Mutating an antibody Fv against a UPF0033 domain-containing protein

Target, a UPF0033 domain-containing protein from unclassified Candidatus Bathyarchaeota: MGDTQSKENVLDVRGTICPYPQLKTKVVLDKLGPGENLKILLDDRESANNIRIVIDQLGDTILETTDEDEEITMLIQKSKRDFKSSLKMKLSE

Starting Fv, numbered sequentially along each chain: VH: QVQLQQSGSELVRPGASVKLSCKASGYTFTSSFMHWVKQRPGQGLEWIGTIYPRSGDTYYDEKFKNKATLTVDTSSSTAFMQLSSLTSEDSAVYFCTRFGKERGEPGIFEYWGQGTLVTVSA VL: QAVVTQESALTTSPGETVTLTCRSSTGAIDDAHEVNWVQEKPDHFFTGLIGDMGFRAPGVPARFSGSLIGHKAALTITGAQTEDESVYFCALSQNNIHVFGGGTKLTVL

The predicted pose of the binder on its target:
């Protein structure tokens, strides 16, 4: 019977340009629990590329990207691992 | 310079519909959300909904999902709001506002139309 | 659907620091929310003051600052001036839904 599907988190940053999209993406992802998803709406390919860099650095996963004439959707899954512990140890050296 | 010019006052009967317009100039119309806001006399602001003109995507407050319909005509840089099944509760001033972000900054409700008075009277 | 609550009225004096707050019925306001502040002056003259992450709109005096304090969003006016007498609205957004507060009428005596 109808599923109480995992809540869809949406960040819509259309109409903005760097650096706001990637800064806000990081802040929102930091508030998500492990394995939670974030759908990001964008209208700028440069911002999408910068967000990919942030996602890769955080160790989160890009599940899907669509791009229809710069109407871009990215579906991100928050890592189930504690990536911050790895970064913290690396920086302290 | 950004300008939002709204259509003139409306006097309408209960049960009718009205379509308000908001003509934008001074910015790239398709690159910014257009929001609609209601203000009844002596009361605060109520957000009705928003439209992203490039895609036509719309988002509404639950209270207005069956009341308001937002559309755009990108060739004329004009946003529209249709209010249906009007009642006295719909008598208010309605504003369009651009949620603007031109310089890599977060959006702000920087520019507002002058407002359109809608009066619903038997 | 969230209800956003603000003080209905506050009184301050020129030179004083005053803080207006914005609270959500659904829980704490945090960095995942987008918070905006809008000023209304007489005859429906609206202008945006503060965007998300405390961004001050161009031309807004530096005495206006936005922040998160505890579980609330806050607009602080450091060194209030008589022209700051206005109604101030916060707008809280998440997932493309925005909710305005009822507005705070600030009187500067």
């Amino acid at each position: 019977m109808g599923d109480t599907q995992s809540k869809e988190n949406v960040l819509d940053v259309r109409g903005t340009i760097c650096p706001y999209p990637q800064l806000k993406t990081k802040v929102v992802l930091d508030k998500l629990g492990p394995g939670e998803n974030l759908k990001i709406l964008l209208d700028d390919r440069e911002s999408a590329n910068n967000i990919r860099i942030v996602i890769d650095q955080l160790g989160d996963t890009i599940l899907e990207t669509t791009d229809e004439d710069e109407e871009i959707t990215m579906l991100i899954q928050k890592s189930k691992r504690d990536f911050k512990s790895s970064l913290k140890m690396k920086l302290s050296e | 310079q950004v300008q939002l010019q709204q259509s003139g006052s409306e006097l309408v009967r209960p049960g009718a519909s009205v379509k308000l317009s908001c003509k934008a100039s001074g910015y790239t119309f398709t690159s910014s959300f257009m929001h609609w806001v209601k203000q009844r006399p002596g009361q605060g602001l109520e957000w009705i909904g928003t439209i992203y003109p490039r895609s036509g995507d719309t988002y509404y407050d639950e209270k207005f999902k069956n009341k308001a319909t937002l559309t755009v005509d990108t060739s004329s840089s004009t946003a529209f709001m249709q209010l249906s099944s009007l009642t006295s509760e719909d008598s208010a001033v309605y504003f369009c506002t651009r949620f603007g972000k031109e310089r890599g900054e977060p959006g702000i409700f920087e520019y507002w139309g002058q407002g359109t008075l809608v009066t619903v009277s038997a | 659907q969230a209800v956003v609550t603000q003080e209905s009225a506050l009184t301050t004096s020129p030179g004083e620091t005053v803080t207006l707050t914005c609270r959500s019925s659904t829980g704490a306001i945090d960095d995942a929310h987008e918070v905006n502040w809008v000023q209304e002056k007489p005859d429906h003259f609206f202008t945006g003051l503060i965007g998300d992450m405390g961004f001050r709109a161009p031309g807004v005096p530096a005495r206006f600052s936005g922040s998160l304090i505890g579980h609330k969003a806050a607009l602080t006016i450091t060194g209030a001036q008589t022209e700051d007498e206005s109604v101030y609205f916060c707008a809280l957004s998440q997932n493309n839904i925005h909710v305005f507060g009822g507005g705070t009428k600030l009187t500067v005596l």

Every structure and effect here is a computed prediction, with no binding measurements behind it.

Design 1. Carrying Y to P at VH position 52 and D to I at VL position 52, the binder is predicted to attach far less firmly. In CDR-H2, Y52 lies against target R14 and hydrogen bonds to D43. In CDR-L2, D52 hydrogen bonds to target Y20 and forms a salt bridge with K24. The variant has no reliable pose, but neither new side chain could make those polar bonds. The starting Fv remains the current lead.

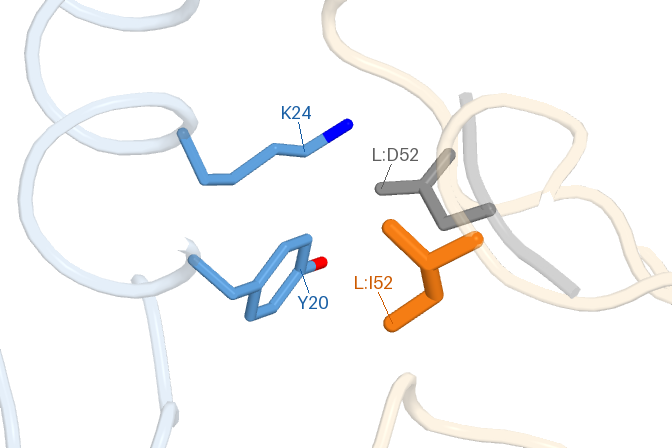
VL D52I overlaid on the earlier pose near target Y20 and K24, with the old side chain gray, the new one orange and target residues blue. Throughout, dashed lines are the polar contacts of just the one model drawn; the text goes by what most predictions agree on, which may be fewer bonds.

Design 2. Mutating F to M at VH position 33 and Y to I at VH position 52 appears detrimental to predicted binding. In CDR-H1, M33 keeps the phenylalanine's contact with target D12 but loses R14. I52 still meets R14 but loses D43, and VH Y59 stops bonding to R14. Flat rings probably suit this arginine better than aliphatic chains do. Neither mutation is kept.

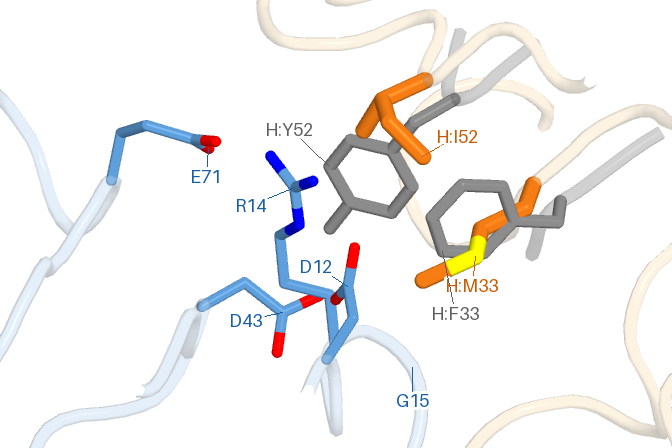
VH Y52I and F33M with target D12, R14, G15, D43 and E71.

Design 3. What Y to K at VH position 59 and E to Y at VH position 105 do to modelled binding, relative to the current lead, is essentially nothing. Y59's hydrogen bond to target R14 goes, and neither new residue makes a steady contact. That bond may be dispensable, or gains elsewhere, such as VH F99 against target G15, may offset it. The current lead stands.

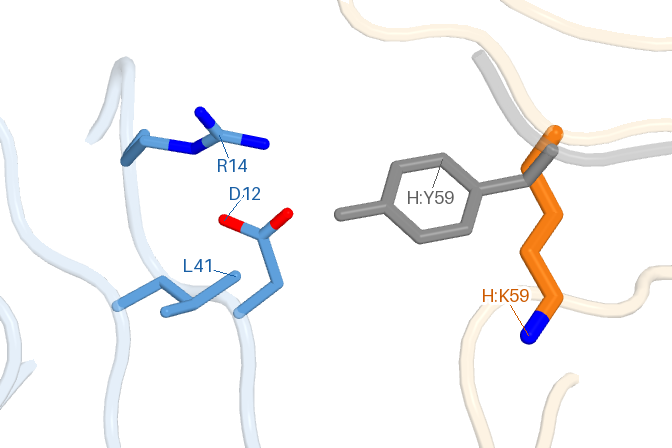
VH Y59K near target D12, R14 and L41.

Design 4. Under D to A at VH position 57, plus A to I at VL position 32, M to W at VL position 53 and N to S at VL position 95, predicted affinity moves sharply downward. No dependable pose emerges. Alanine cannot keep D57's salt bridge to target R14, and serine may be too short for N95's bond to the target V10 backbone. Extra bulk could also crowd the target helix at K31 and Y20. All four are dropped.

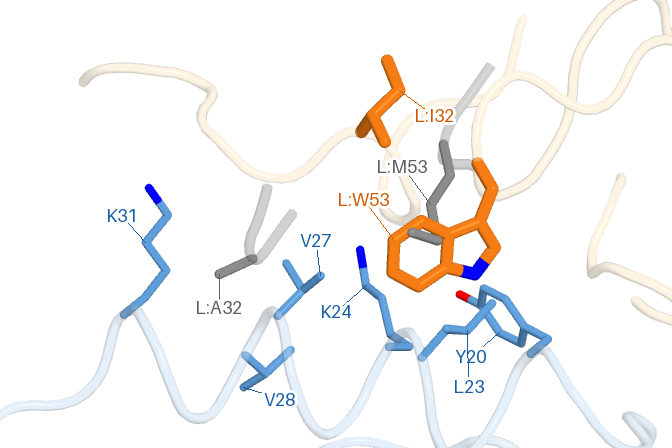
VL M53W and A32I overlaid on the earlier pose, with target Y20, L23, K24, V27, V28 and K31.

Design 5. With K to W at VH position 101, G to I at VH position 104, P to I at VH position 106 and E to F at VL position 34, the modelled hold loosens greatly. P106 rests on target Y20, while the others only graze the target. The pose becomes uncertain, but replacing both a glycine and a proline could well reshape CDR-H3. Nothing is carried forward.

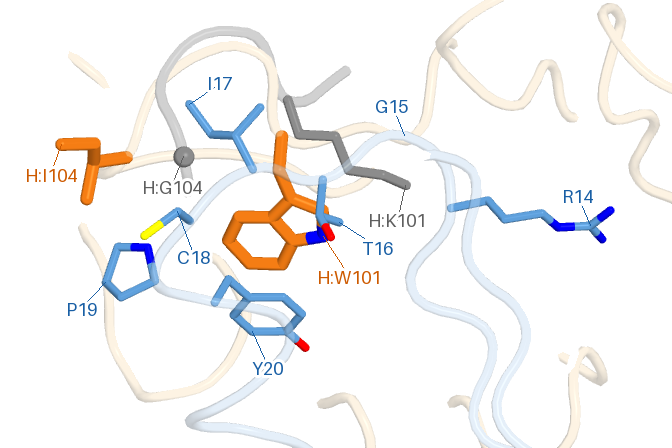
VH K101W and G104I beside target R14 through Y20.

Design 6. The variant with Y to V at VH position 59 and E to M at VH position 102 is predicted to leave the binder less able to bind. Valine cannot hydrogen bond to target R14, and E102 only brushes target I17. Design 3 loses the same bond without a net cost, and with no trustworthy pose here, the contacts do not explain the drop. The current lead stays.

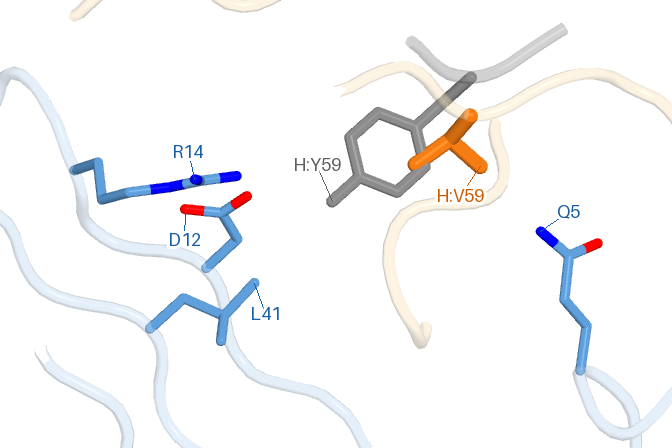
VH Y59V near target Q5, D12, R14 and L41.

Design 7. Carrying Y to L at VH position 52 and D to N at VL position 52, the binder is expected to attach much less firmly. Leucine lacks a hydroxyl for target D43, and asparagine keeps aspartate's shape but not the charge that pairs with target K24. Either loss could matter, and there is no firm pose to inspect. Both are discarded.

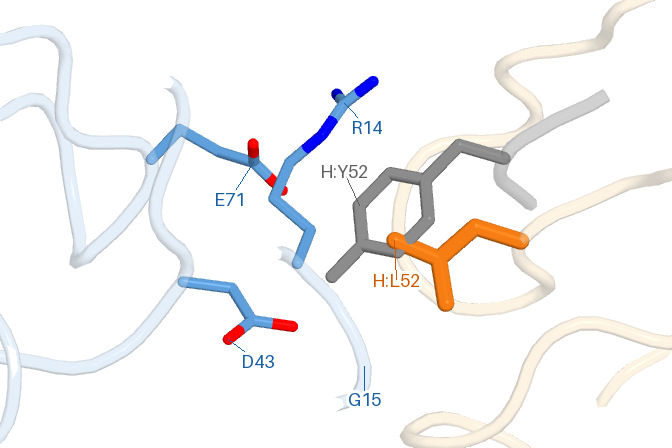
VH Y52L with target R14, G15, D43 and E71.

Design 8. Combining F to V at VH position 33, R to Y at VH position 103, E to D at VL position 34 and M to L at VL position 53 appears highly detrimental to computed binding. F33 covers target D12 and R14, and M53 meets Y20, while R103 and E34 sit at the fringe. Losing the ring is a plausible cause, though the pose is unresolved. The set is dropped.

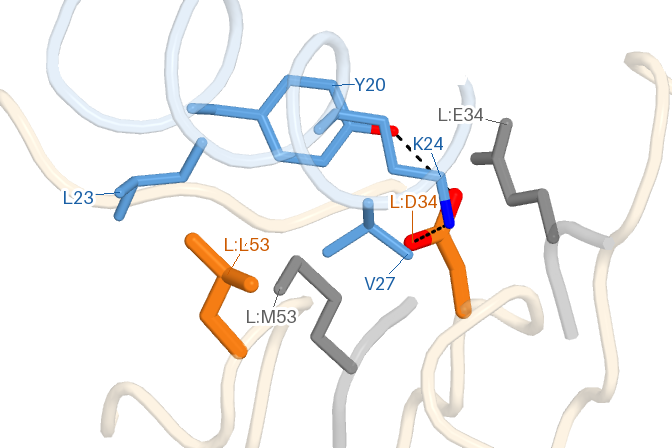
VL M53L and E34D with target Y20, L23, K24 and V27.

Design 9. What S to D at VH position 55 and E to L at VL position 34 do to predicted binding is reduce it severely. S55 hydrogen bonds to target R14, but acidic target E71 is nearby and might repel an aspartate. Leucine also removes a negative charge near target K24. Without a credible pose, both ideas are tentative. The current lead is unchanged.

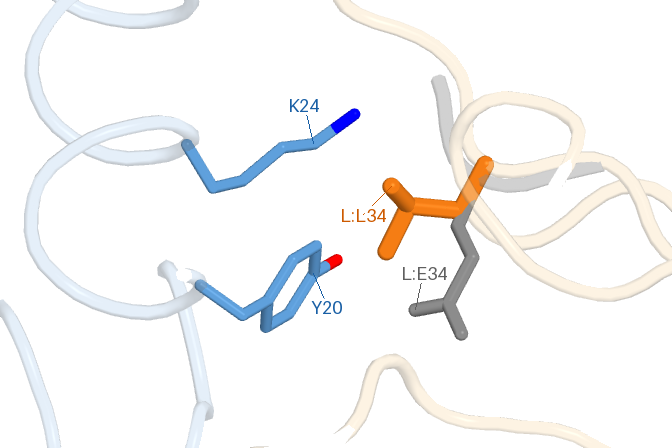
VL E34L overlaid on the earlier pose near target Y20 and K24.

Design 10. Under Y to R at VH position 52 and R to S at VH position 54, computed affinity falls steeply. Serine cannot replace R54's salt bridge to target E71, and R52 would put a positive charge beside target R14. Both look unfavorable, although the model settles on no pose. Neither is kept.

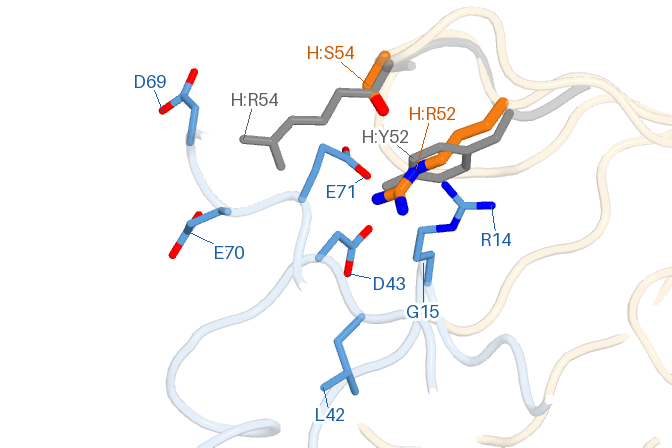
VH Y52R and R54S overlaid on the earlier pose, with target R14, G15, L42, D43, D69, E70 and E71.

Design 11. With S to V at VH position 55 and M to L at VL position 53, the predicted hold tightens. V55 trades serine's bond to target R14 for packing against E71. L53 stays on target Y20, and neighboring VL D52 now also presses against K24. Compact nonpolar side chains seem to fit here, which suggests leucine is not the main problem in design 8. This becomes the current lead.

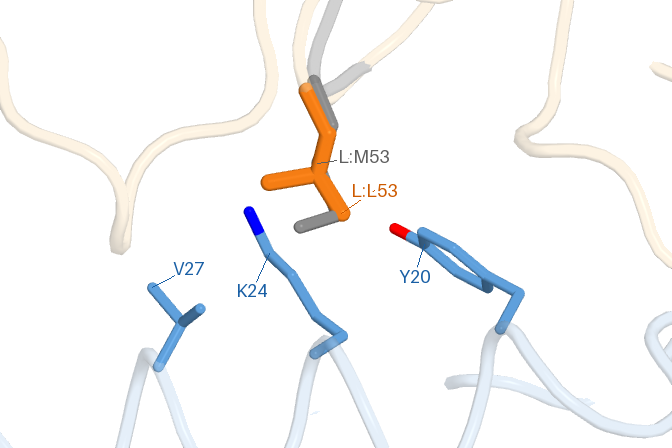
VL M53L with target Y20, K24 and V27.

Design 12. The variant with S to N at VH position 31, K to R at VH position 101, D to E at VL position 31 and Q to Y at VL position 94 is predicted to be better able to bind. In CDR-L1, the longer E31 keeps its contacts with target K24 and V27 and adds a salt bridge to K31. In CDR-L3, Y94 finds a hydrogen bond to target N9 where glutamine had no steady partner. The new VH residues only skim target G15, so the VL pair is the likelier source of the gain. All four enter the current lead.

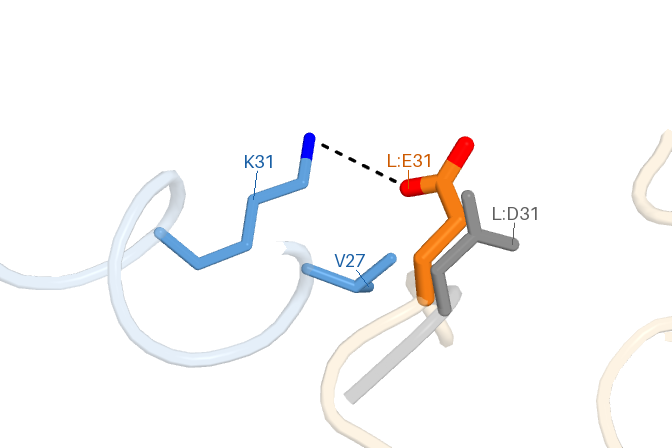
VL D31E with target V27 and K31.

Design 13. Carrying Y to R at VH position 59 and I to T at VL position 97, the binder is predicted to attach about as firmly. R59 gains a salt bridge to target D12 but sits near the like charge of R14, and VL N96 loses D12. Position 97 makes no steady contact either way. Gains and losses seem to cancel, and the current lead stays.

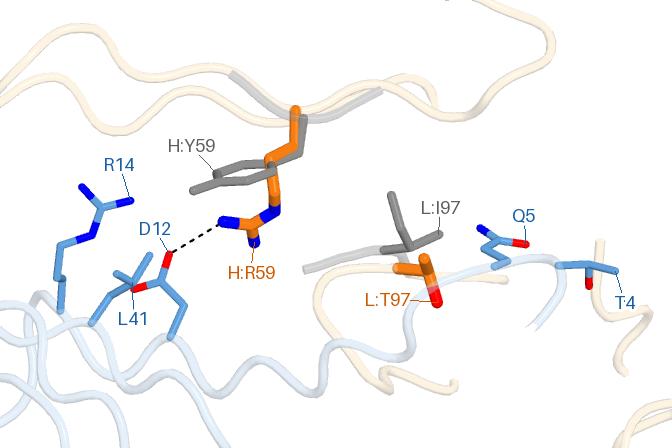
VH Y59R and VL I97T with target T4, Q5, D12, R14 and L41.

Design 14. Mutating Y to P at VH position 59 and H to V at VL position 33 appears detrimental to modelled binding. P59 loses target R14, and V33 loses histidine's backbone hydrogen bond to target K24. The backbone bond that VH G104 makes to target Y20 in the current lead also disappears, hinting at a wider shift in fit. Neither is kept.

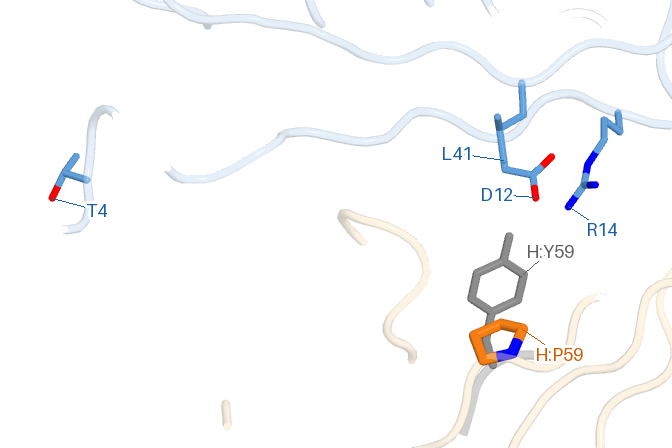
VH Y59P near target T4, D12, R14 and L41.

Design 15. What G to R at VH position 104 and L to Y at VL position 53 do to predicted binding is reduce it greatly. Y53 reaches target L23 as well as Y20, but R104 loses the backbone bond to Y20, and VL E31 loses its bridge to target K31. Glycine probably lets CDR-H3 approach the helix as larger residues cannot, which also fits design 5. The current lead stands.

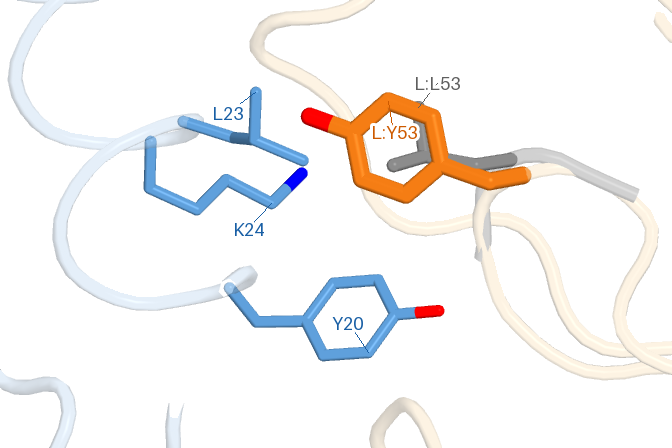
VL L53Y with target Y20, L23 and K24, the old binder overlaid on the new pose.

Design 16. Under V to R at VH position 55 and E to D at VL position 31, predicted affinity moves downward. R55 lies against target E71 without forming a salt bridge, while VH R54 loses its bridge to target D43. The shorter D31 no longer pairs with target K31, consistent with reach mattering in design 12. Both are dropped.

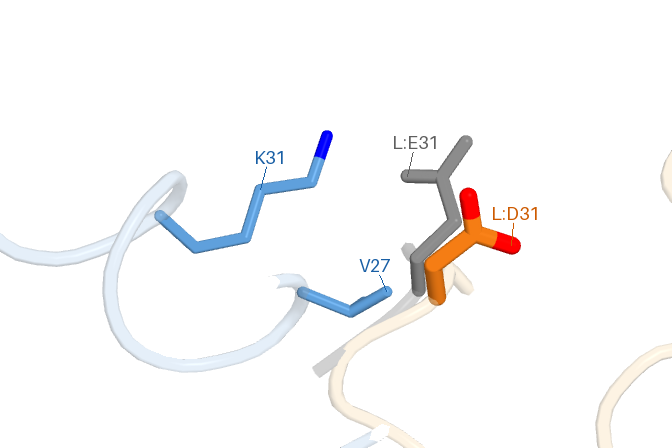
VL E31D with target V27 and K31.

Design 17. With R to Y at VH position 54 and I to S at VL position 97, the computed hold loosens drastically. R54 bridges target D43 and E71 in the current lead, whereas tyrosine only grazes E71. Position 97 has no steady contact before or after, so the lost charge is the likely cause. The current lead stays.

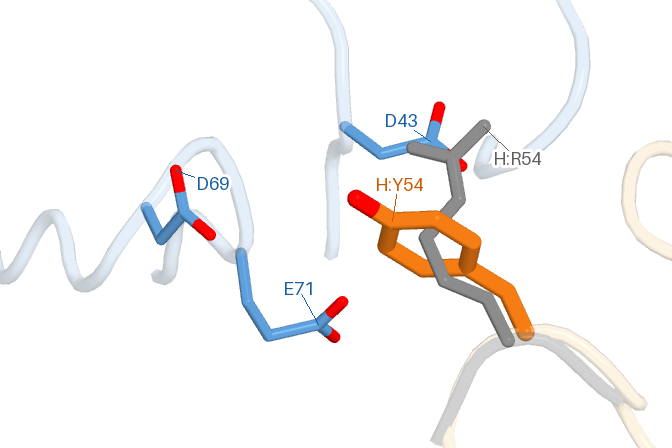
VH R54Y with target D43, D69 and E71.

Design 18. The variant with G to A at VH position 56 and D to T at VL position 30 is predicted to leave the binder better able to bind. A56 makes no steady contact, and T30 lies against target K31 just as aspartate does, so the contacts do not explain the gain. Alanine might stiffen CDR-H2. Both are carried forward.

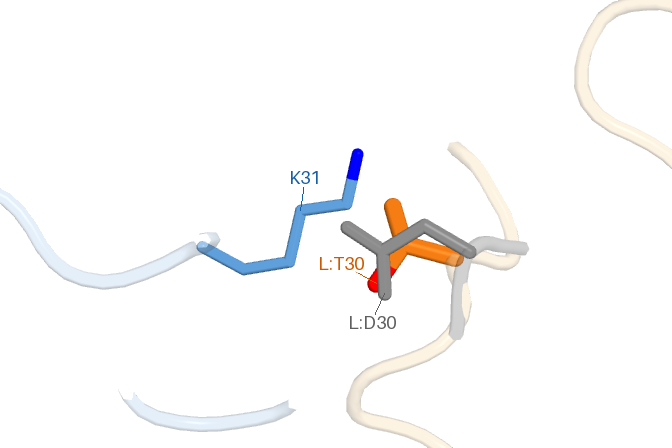
VL D30T beside target K31.

Design 18 is the best overall, predicted to bind far better than the start and with a confidently modelled interface. It carries VH S31N, S55V, G56A and K101R, and VL D30T, D31E, M53L and Q94Y.

Its sequence: VH: QVQLQQSGSELVRPGASVKLSCKASGYTFTNSFMHWVKQRPGQGLEWIGTIYPRVADTYYDEKFKNKATLTVDTSSSTAFMQLSSLTSEDSAVYFCTRFGRERGEPGIFEYWGQGTLVTVSA VL: QAVVTQESALTTSPGETVTLTCRSSTGAITEAHEVNWVQEKPDHFFTGLIGDLGFRAPGVPARFSGSLIGHKAALTITGAQTEDESVYFCALSYNNIHVFGGGTKLTVL

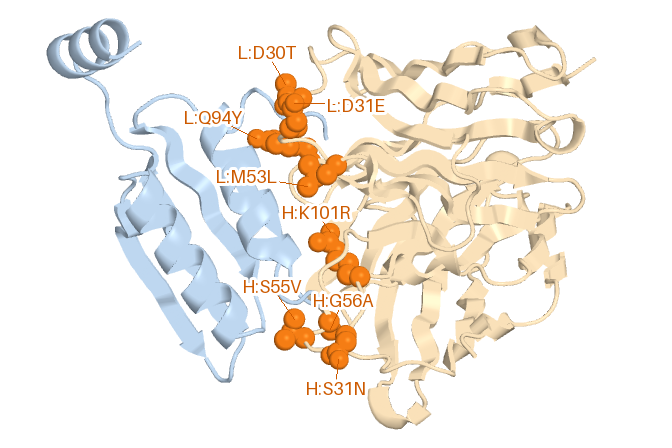
The whole final complex, target pale blue and binder pale orange, with side chains that differ from the start as orange spheres.

No mutation is tested alone, so preferences at single positions are inferences. Around target D12, R14, D43 and E71, the predictions favor aromatic rings at VH F33 and Y52, a positive charge at VH R54, a compact nonpolar VH V55 and an acidic VH D57. VH position 59 is more forgiving, with lysine and arginine variants holding level.

Along the target helix, they favor VH G104 and P106 at Y20, a negative VL D52 for K24, a glutamate at VL position 31 to reach K31, and VL A32 and H33 left in place. Target residues E8 to D12 suit the hydrogen bonding of VL Y94, N95 and N96.

The predictions argue against stripping VH Y52 of its ring, removing the charge from VH R54 or VL D52, or adding bulk at VH position 104. Variants with large aromatics at VL position 53 or any change to VL E34 also fare badly, though their companion mutations may be responsible.